Student: How does a nanobody grip a site made largely of loops and helices, where prolines, aromatic rings and methionines lie among polar and charged groups? The target is a SnoaL-like domain-containing protein from Paenibacillus.

Target sequence: MKEQQQADNEQNVPKQIMQHFTGLLLEGKLDEWAELFTTDAIFEFPYSPPGYPQRLEGKSAIFNHVNALFKFLKIHQFSEPTILIDSDQQRFVAEFTCEGVFLSTGKPYNQTYISVVSYNYDKITHYRDYWNPLIVMESEMGGVVDEQ

Starting nanobody: EVQLVESGGGLVQPGGSLRLSCAASGFLFFLRKMYWVRQAPGKGLEWVSEIDGDSGKTKYPQSVRGRFTISRDNAKNTLYLQMNSLRPEDTAVYYCAKPGYDLRRREPAGPSDVRGQGTLVTVSS

Modelled complex:
């Protein structure tokens, strides 16, 4: 009884976090999205190239980053995440994709993510946001015309 | 298309002040570390200041620390350099710059960096 409820709760929390994470971003409810994080949460971008942000410290920095990003980027949809749970560590890995557009150019932003997420109760304490940096760097080169 | 356009240069007396501006377009300005470099007559490029995107953290070499202030307005896609207590050795063409990415280079101001046309600052009596 208790072991089954604990196992169910352990799976439910990662799924709920990711459902809120992606859903609130799609709805543009960024204040609510930021509340998914603890006040001192760390948000990292391990594949960020030089000259791009590498790490955000605290909920306020996380909110400010995403609020600014969505003035230039529109995401239309996220895939359903595949979640691998590390039950011993209150940590999980989510694999998912998005489809979207850069608002300044109209060019696509179609990204693949792996997120390594640590949480306490129902709030994120550490989010490592792995994505393909070529998608972002391509926007600076006018899309695919740089080698022509 | 990435564009950087500097302005605000001119002739100023020693001890004076100038504020340079750099209008940026064609990239996600708020994400990018930005910097100012300068080139004095007959010399190479010298790094003058930098500012991170999200954090807004700044760095300066000793030659300008306490006199120059880099800032940015991400809503207007504009980078600034406030220069106070100007000296004749500050005379140079000033460029704002966006870092590039060049796997084969290990030096700042590499060929993949983007700079504008520059704005001339002359500090002279």
């Amino acid at each position: 009884m208790k072991e089954q409820q604990q196992a169910d709760n352990e799976q439910n929390v990662p799924k709920q976090i990711m459902q809120h994470f992606t859903g609130l971003l799609l709805e543009g409810k960024l204040d609510e999205w930021a509340e998914l994080f603890t006040t001192d949460a760390i948000f990292e971008f391990p594949y960020s190239p030089p000259g791009y942000p590498q790490r955000l410290e605290g909920k306020s920095a996380i909110f400010n980053h995403v609020n600014a990003l969505f003035k230039f980027l529109k995401i239309h949809q996220f895939s359903e995440p595949t979640i691998l749970i590390d039950s011993d560590q209150q940590r999980f890995v989510a694999e998912f994709t998005c489809e979207g557009v850069f608002l300044s150019t109209g060019k696509p932003y179609n990204q693949t993510y792996i997120s390594v997420v640590s949480y306490n109760y129902d709030k994120i304490t550490h989010y490592r946001d792995y994505w393909n940096p070529l998608i972002v760097m391509e926007s600076e080169m006018g899309g695919v015309v740089d080698e022509q | 298309e990435v564009q950087l356009v500097e302005s605000g240069g001119g002739l100023v007396q020693p001890g004076g002040s100038l504020r340079l501006s750099c209008a940026a377009s064609g990239f996600l300005f708020f994400l990018r570390k930005m910097y100012w470099v300068r080139q004095a007559p007959g010399k190479g490029l010298e790094w003058v200041s930098e500012i991170d995107g999200d954090s807004g953290k700044t760095k300066y070499p000793q030659s300008v620390r306490g006199r120059f202030t880099i800032s940015r307005d991400n809503a207007k896609n504009t980078l600034y350099l406030q220069m106070n207590s100007l000296r004749p050795e500050d005379t140079a063409v000033y460029y704002c710059a966006k870092p590039g990415y060049d796997l084969r280079r290990r030096e700042p101001a590499g060929p993949s960096d983007v700079r504008g046309q520059g704005t001339l600052v002359t500090v002279s009596s």

Tutor: It must bury greasy surface without stranding polar groups. All structures and outcomes here are computed predictions, untested by experiment. Numbering runs sequentially along each chain, and replacements go into the template, the best nanobody so far.

Student: What about D54->G with G56->D in CDR2?

Tutor: The starting nanobody has no reliable placement, so its contacts are unknown. This variant ranks lower. It is also unplaced, leaving the cost of moving the aspartate unexplained.

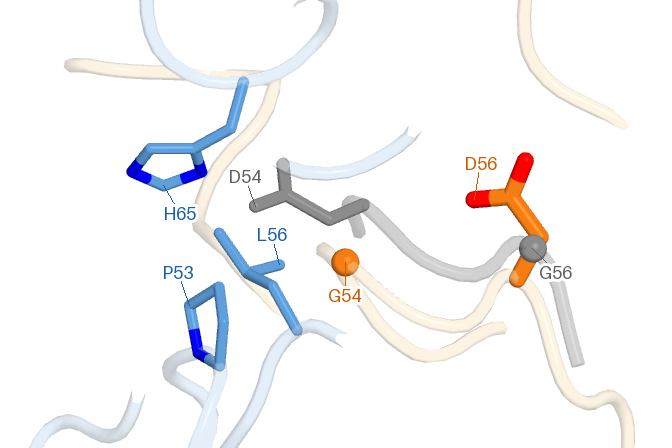
D54->G and G56->D near target P53, L56 and H65, with old side chains gray, new ones orange and target residues blue. The close-ups each come from a single predicted structure, whose polar contacts are dashed; the text counts only contacts that most of the models share.

Student: And F30->W with L31->N in CDR1?

Tutor: Predicted affinity is lower. One ring grows and its neighbor turns polar, but no dependable structure shows which matters.

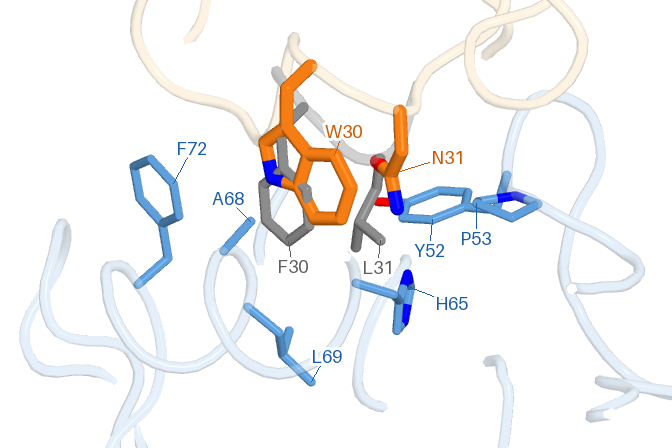
F30->W and L31->N near target Y52, H65 and F72.

Student: F30->N alone?

Tutor: Trading the ring for a small amide is computed to be unfavorable here, again without contacts to interpret.

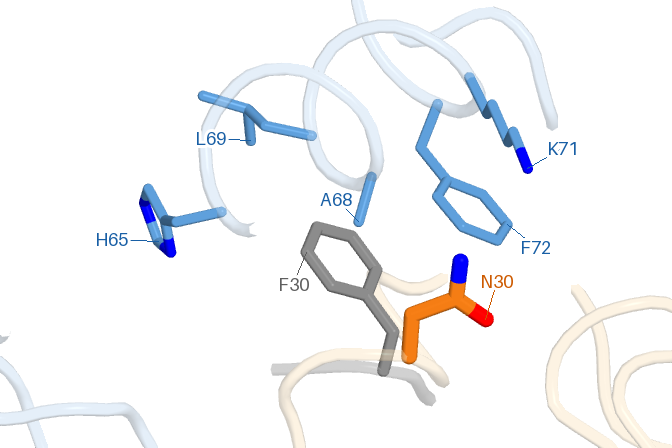
F30->N near target A68, L69 and F72.

Student: L31->T in CDR1 with K98->H in CDR3?

Tutor: That is less likely to bind, by the model. It trims a hydrophobe and largely removes a positive charge, and the placement stays uncertain.

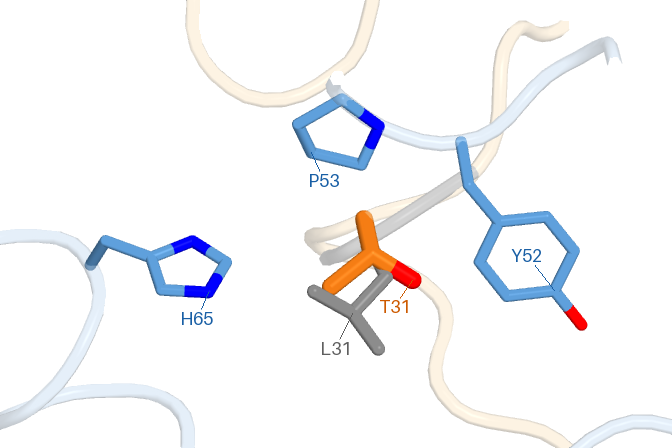
L31->T near target Y52, P53 and H65.

Student: R32->I in CDR1 with G110->S in CDR3?

Tutor: This ranks far higher and becomes the template. The nanobody now settles with I32 against target G51 and Y52, while S110 finds no lasting partner. A hydrophobe plausibly suits that backbone and ring better than a charge, though neither replacement is tested alone.

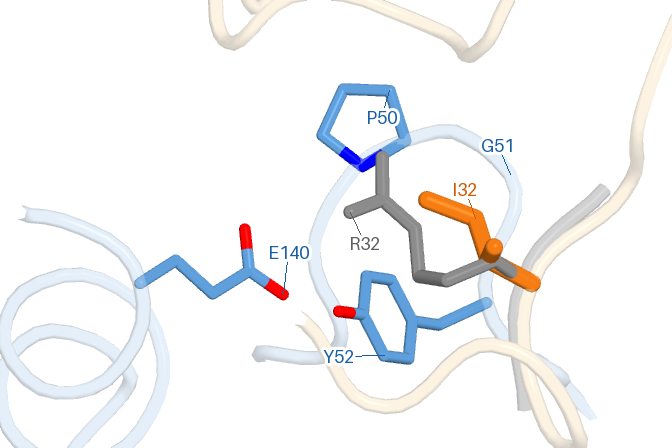
R32->I near target G51 and Y52.

Student: P99->V, Y101->V and L103->M in CDR3?

Tutor: P99 rests on target P50 and G51, and L103 grazes target P50. Y101 lies against target M137 and E140, hydrogen-bonding to the latter. Predicted affinity is about the same, so the template stays. The nanobody shifts: V99 only brushes target P50, while V101 and M103 meet target M137. New hydrophobic contact may offset the losses.

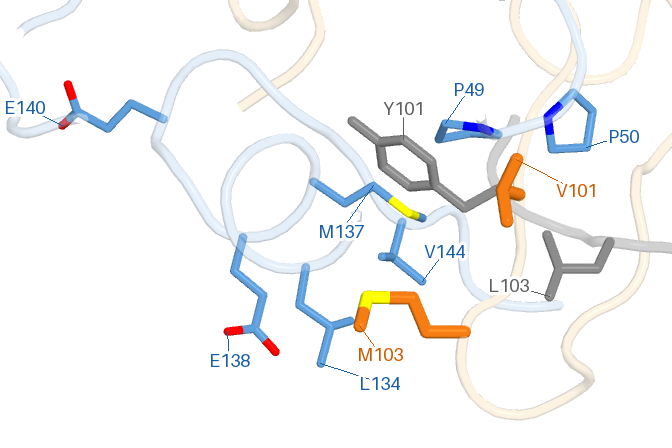
Y101->V and L103->M near target P50, M137 and E140.

Student: G26->N in CDR1, with P99->N and Y101->W?

Tutor: G26 skims target E140; the other two sit as before. The rank is essentially unchanged, and nothing is kept. In a shifted pose, N26 skims target S139 and E140, N99 retains the proline's partners, W101 keeps only target M137, and binder P108 reaches target P50. Positions 99 and 101 seem to tolerate these neutral residues.

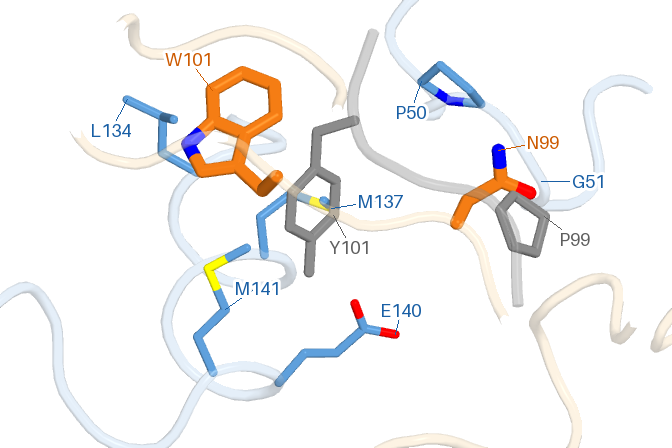
Y101->W and P99->N near target P50, G51 and M137.

Student: F27->M in CDR1?

Tutor: F27 leans on target E140. The replacement is computed to be favorable and is carried forward. M27 touches the same glutamate, and binder I32 loses target G51. A flexible chain may fit more easily than a ring, but the contacts don't explain the gain.

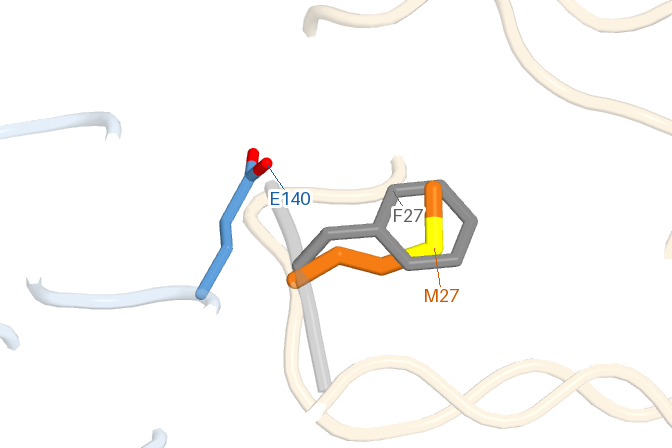
F27->M beside target E140.

Student: I32->Y with Y101->R?

Tutor: I32 touches target Y52, while Y101 contacts target P49, M137 and M141 and hydrogen-bonds to E140. Predicted affinity is far lower, and no reliable placement survives. Crowding at 32 or charge among hydrophobes at 101 could be responsible.

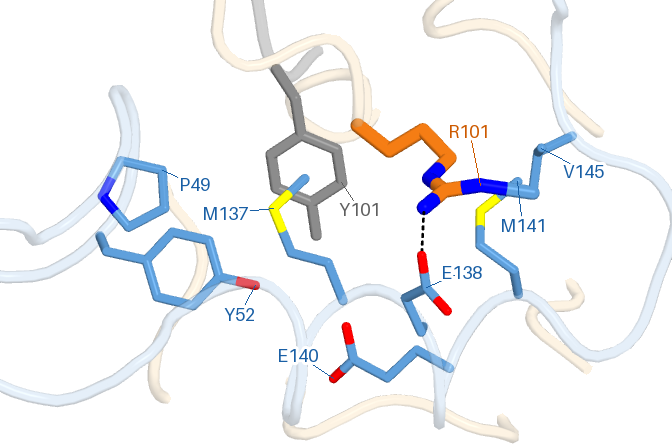
Y101->R near target P49, M137, E140 and M141.

Student: F30->N, K98->R and L103->F?

Tutor: F30 covers target A68, L69 and F72, K98 forms a salt bridge with target E140, and L103 has no stable partner. This variant is more likely to bind, by the model, and becomes the template. N30 keeps only target F72, R98 preserves the bridge, and F103 spans target P50 and M137.

Binder L28 gains contact with target Y52 and F72, plus a backbone hydrogen bond to that tyrosine. Binder M27, L31 and Y101 loosen from target E140, P53 and P49, respectively. CDR1 may sit better overall. Since F30->N alone ranks lower in the starting nanobody, context may matter.

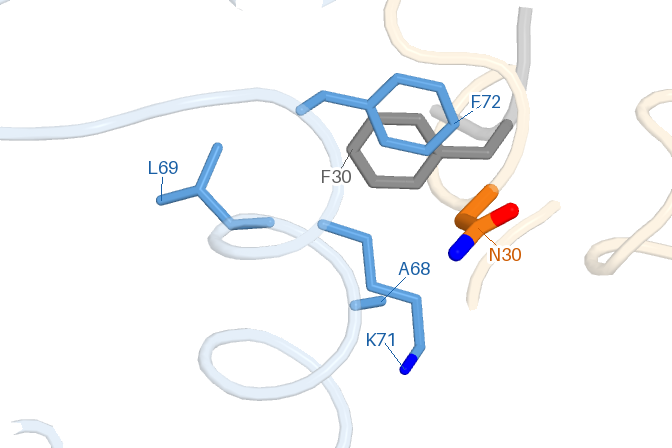
F30->N near target A68, L69 and F72.

Student: From those contacts, what do N30->F, R98->K and F103->Y do?

Tutor: The variant ranks lower. F30 regains target A68 and L69, K98 keeps the bridge, and Y103 meets target P49 and P50 while hydrogen-bonding to the target's Y47 backbone. However, binder L28 loses target Y52, hydrogen bond included, and binder L31 loses target H65. Those CDR1 contacts may outweigh the additions.

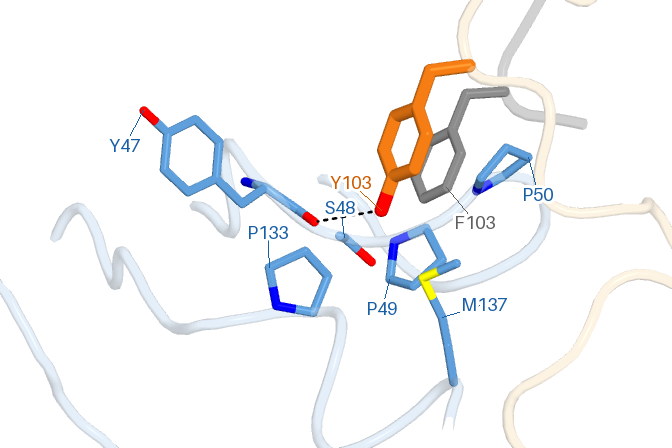
F103->Y near target Y47, P49 and P50.

Student: F103->L alone, where the ring touches target P50 and M137?

Tutor: That is computed to be roughly neutral, and F103 stays. L103 still reaches target P50. The ring looks dispensable, which points to binder N30, R98 or both for the earlier gain.

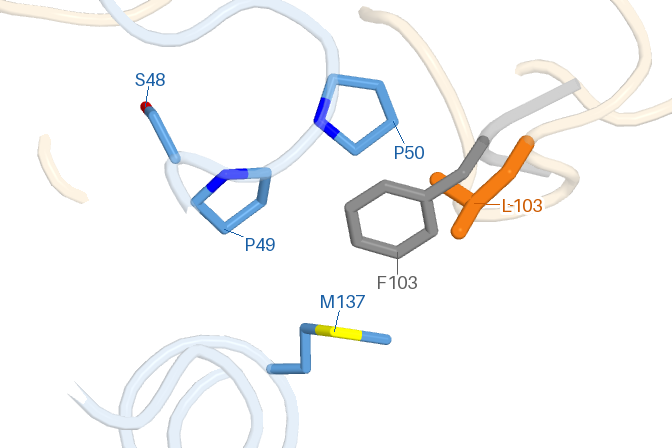
F103->L near target P50 and M137.

Student: I32->M with Y101->F?

Tutor: In this template I32 touches target G51 and Y52, and Y101 touches target M137 and hydrogen-bonds to E140. Predicted affinity barely moves, so neither is adopted. M32 keeps both partners, and F101 lies against target M137, E140 and M141. Either aliphatic chain apparently serves at 32.

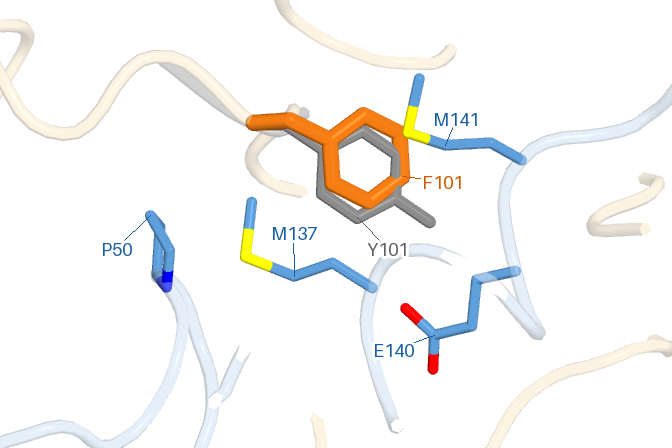
Y101->F near target M137, E140 and M141.

Student: And Y101->F by itself, deleting the hydroxyl?

Tutor: It ranks about level, leaving the template as it is. The ring meets the same three target residues without the hydrogen bond, suggesting that packing can substitute for it.

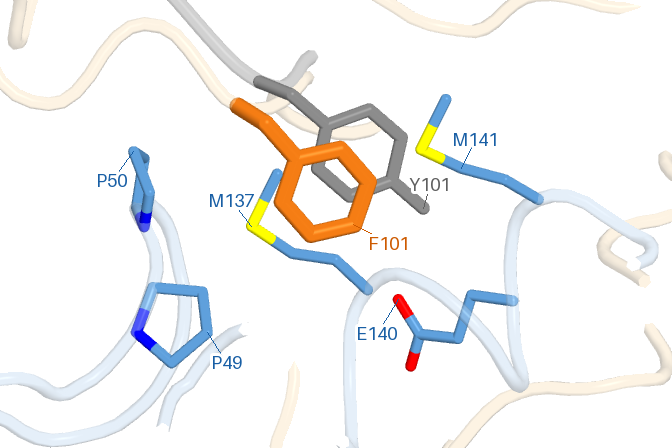
Y101->F near target P49, M137, E140 and M141.

Student: M27->Y, L28->T and R98->F?

Tutor: M27 lightly touches target Y52, F72, S104 and E140. L28 nestles among target Y52, F72 and F102, with its backbone hydrogen bond to the tyrosine, and R98 pairs with target E140. This variant is far less likely to bind, by the model, and cannot be placed reliably. Removing both the leucine and the positive charge may undo two anchors, and the ring at 27 could add crowding.

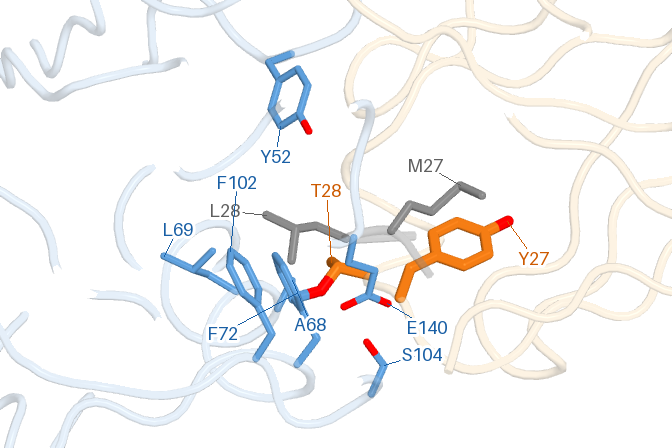
L28->T and M27->Y near target Y52, F72, F102 and E140.

Student: Y101->R with F103->M, replacing both rings that touch target M137?

Tutor: This is computed to be unfavorable. R101 contacts target M137 and M141 but forms no salt bridge with E140, while M103 spreads over target P49, P50, P133 and M137. Both variants with R101 rank lower, so charge beside the methionines is the likelier culprit, although neither isolates it.

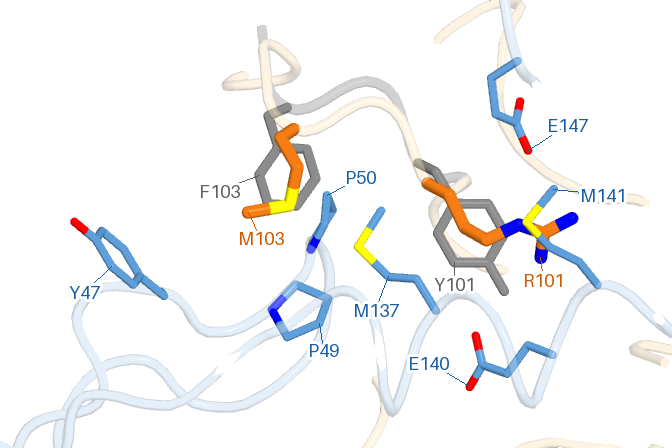
F103->M and Y101->R near target P50, M137, E140 and M141.

Student: G26->S, M27->F and F29->R in CDR1?

Tutor: All three make only glancing contacts: G26 with target S104, T105, S139 and E140, M27 as before, and F29 with target F72. The variant ranks far lower, and its placement becomes uncertain. Such light contacts don't explain the drop; perhaps these residues set the shape of the loop.

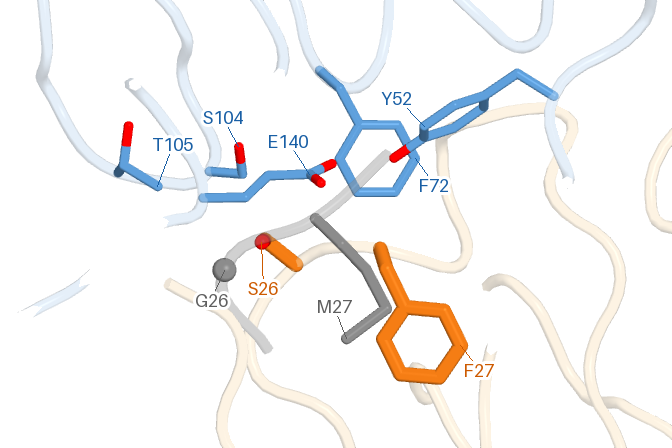
M27->F and G26->S, laid onto the template's pose, near target Y52, F72, S104 and E140.

Student: Y101->F with R104->N in CDR3?

Tutor: Y101 holds target M137 and E140, and R104 has no persistent partner. Predicted affinity is about unchanged, and the template stands. F101 touches target P49, M137, E140 and M141. N104 also stays free of the target, which probably explains why that charge is expendable.

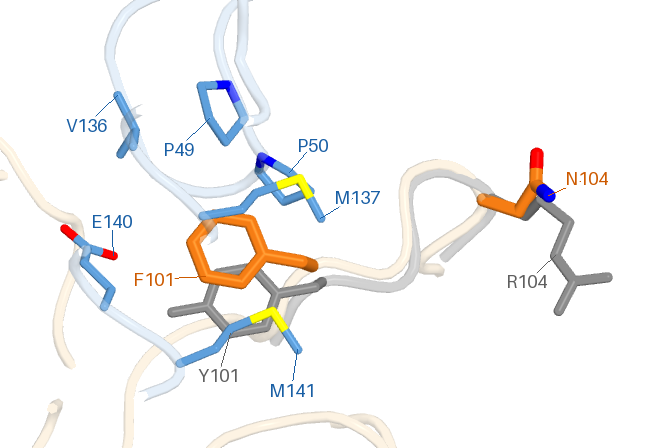
Y101->F and R104->N near target P49, M137, E140 and M141.

Student: Which nanobody is best overall?

Tutor: The template carrying F27->M, F30->N, R32->I, K98->R, L103->F and G110->S. It ranks far higher than the start, with moderate confidence in its predicted interface.

Final nanobody: EVQLVESGGGLVQPGGSLRLSCAASGMLFNLIKMYWVRQAPGKGLEWVSEIDGDSGKTKYPQSVRGRFTISRDNAKNTLYLQMNSLRPEDTAVYYCARPGYDFRRREPASPSDVRGQGTLVTVSS

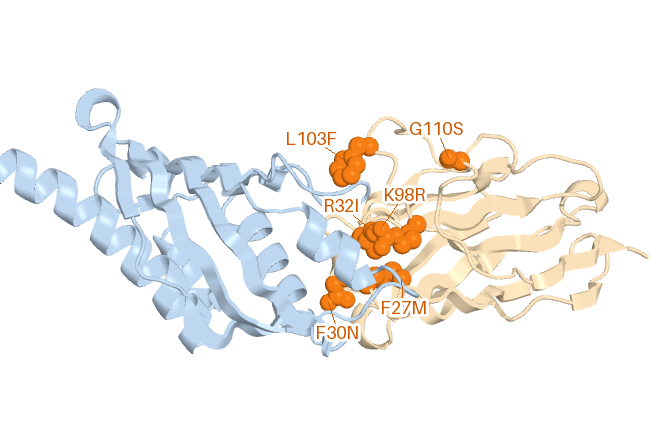
The final complex, with the target pale blue, the nanobody pale orange and side chains that differ from the start as orange spheres.

Student: What does this target want from a binder?

Tutor: The predictions favor nonaromatic hydrophobes in CDR1 around target Y52: leucines at 28 and 31, and isoleucine or methionine at 32. Methionine ranks above phenylalanine at 27, and asparagine at 30 fits alongside the other retained replacements. Binder K33 and V2 add backbone hydrogen bonds to target G51 and E140, respectively, and binder D54 hydrogen-bonds to target H65.

In CDR3, they favor a positive charge at 98 for target E140, tyrosine or phenylalanine at 101 against target M137, and phenylalanine or leucine at 103, which shares target P50 with binder P99. They suggest avoiding arginine at 101, arginine or tyrosine at 32, and sweeping changes across 26 to 29, though each warning comes from variants with several replacements.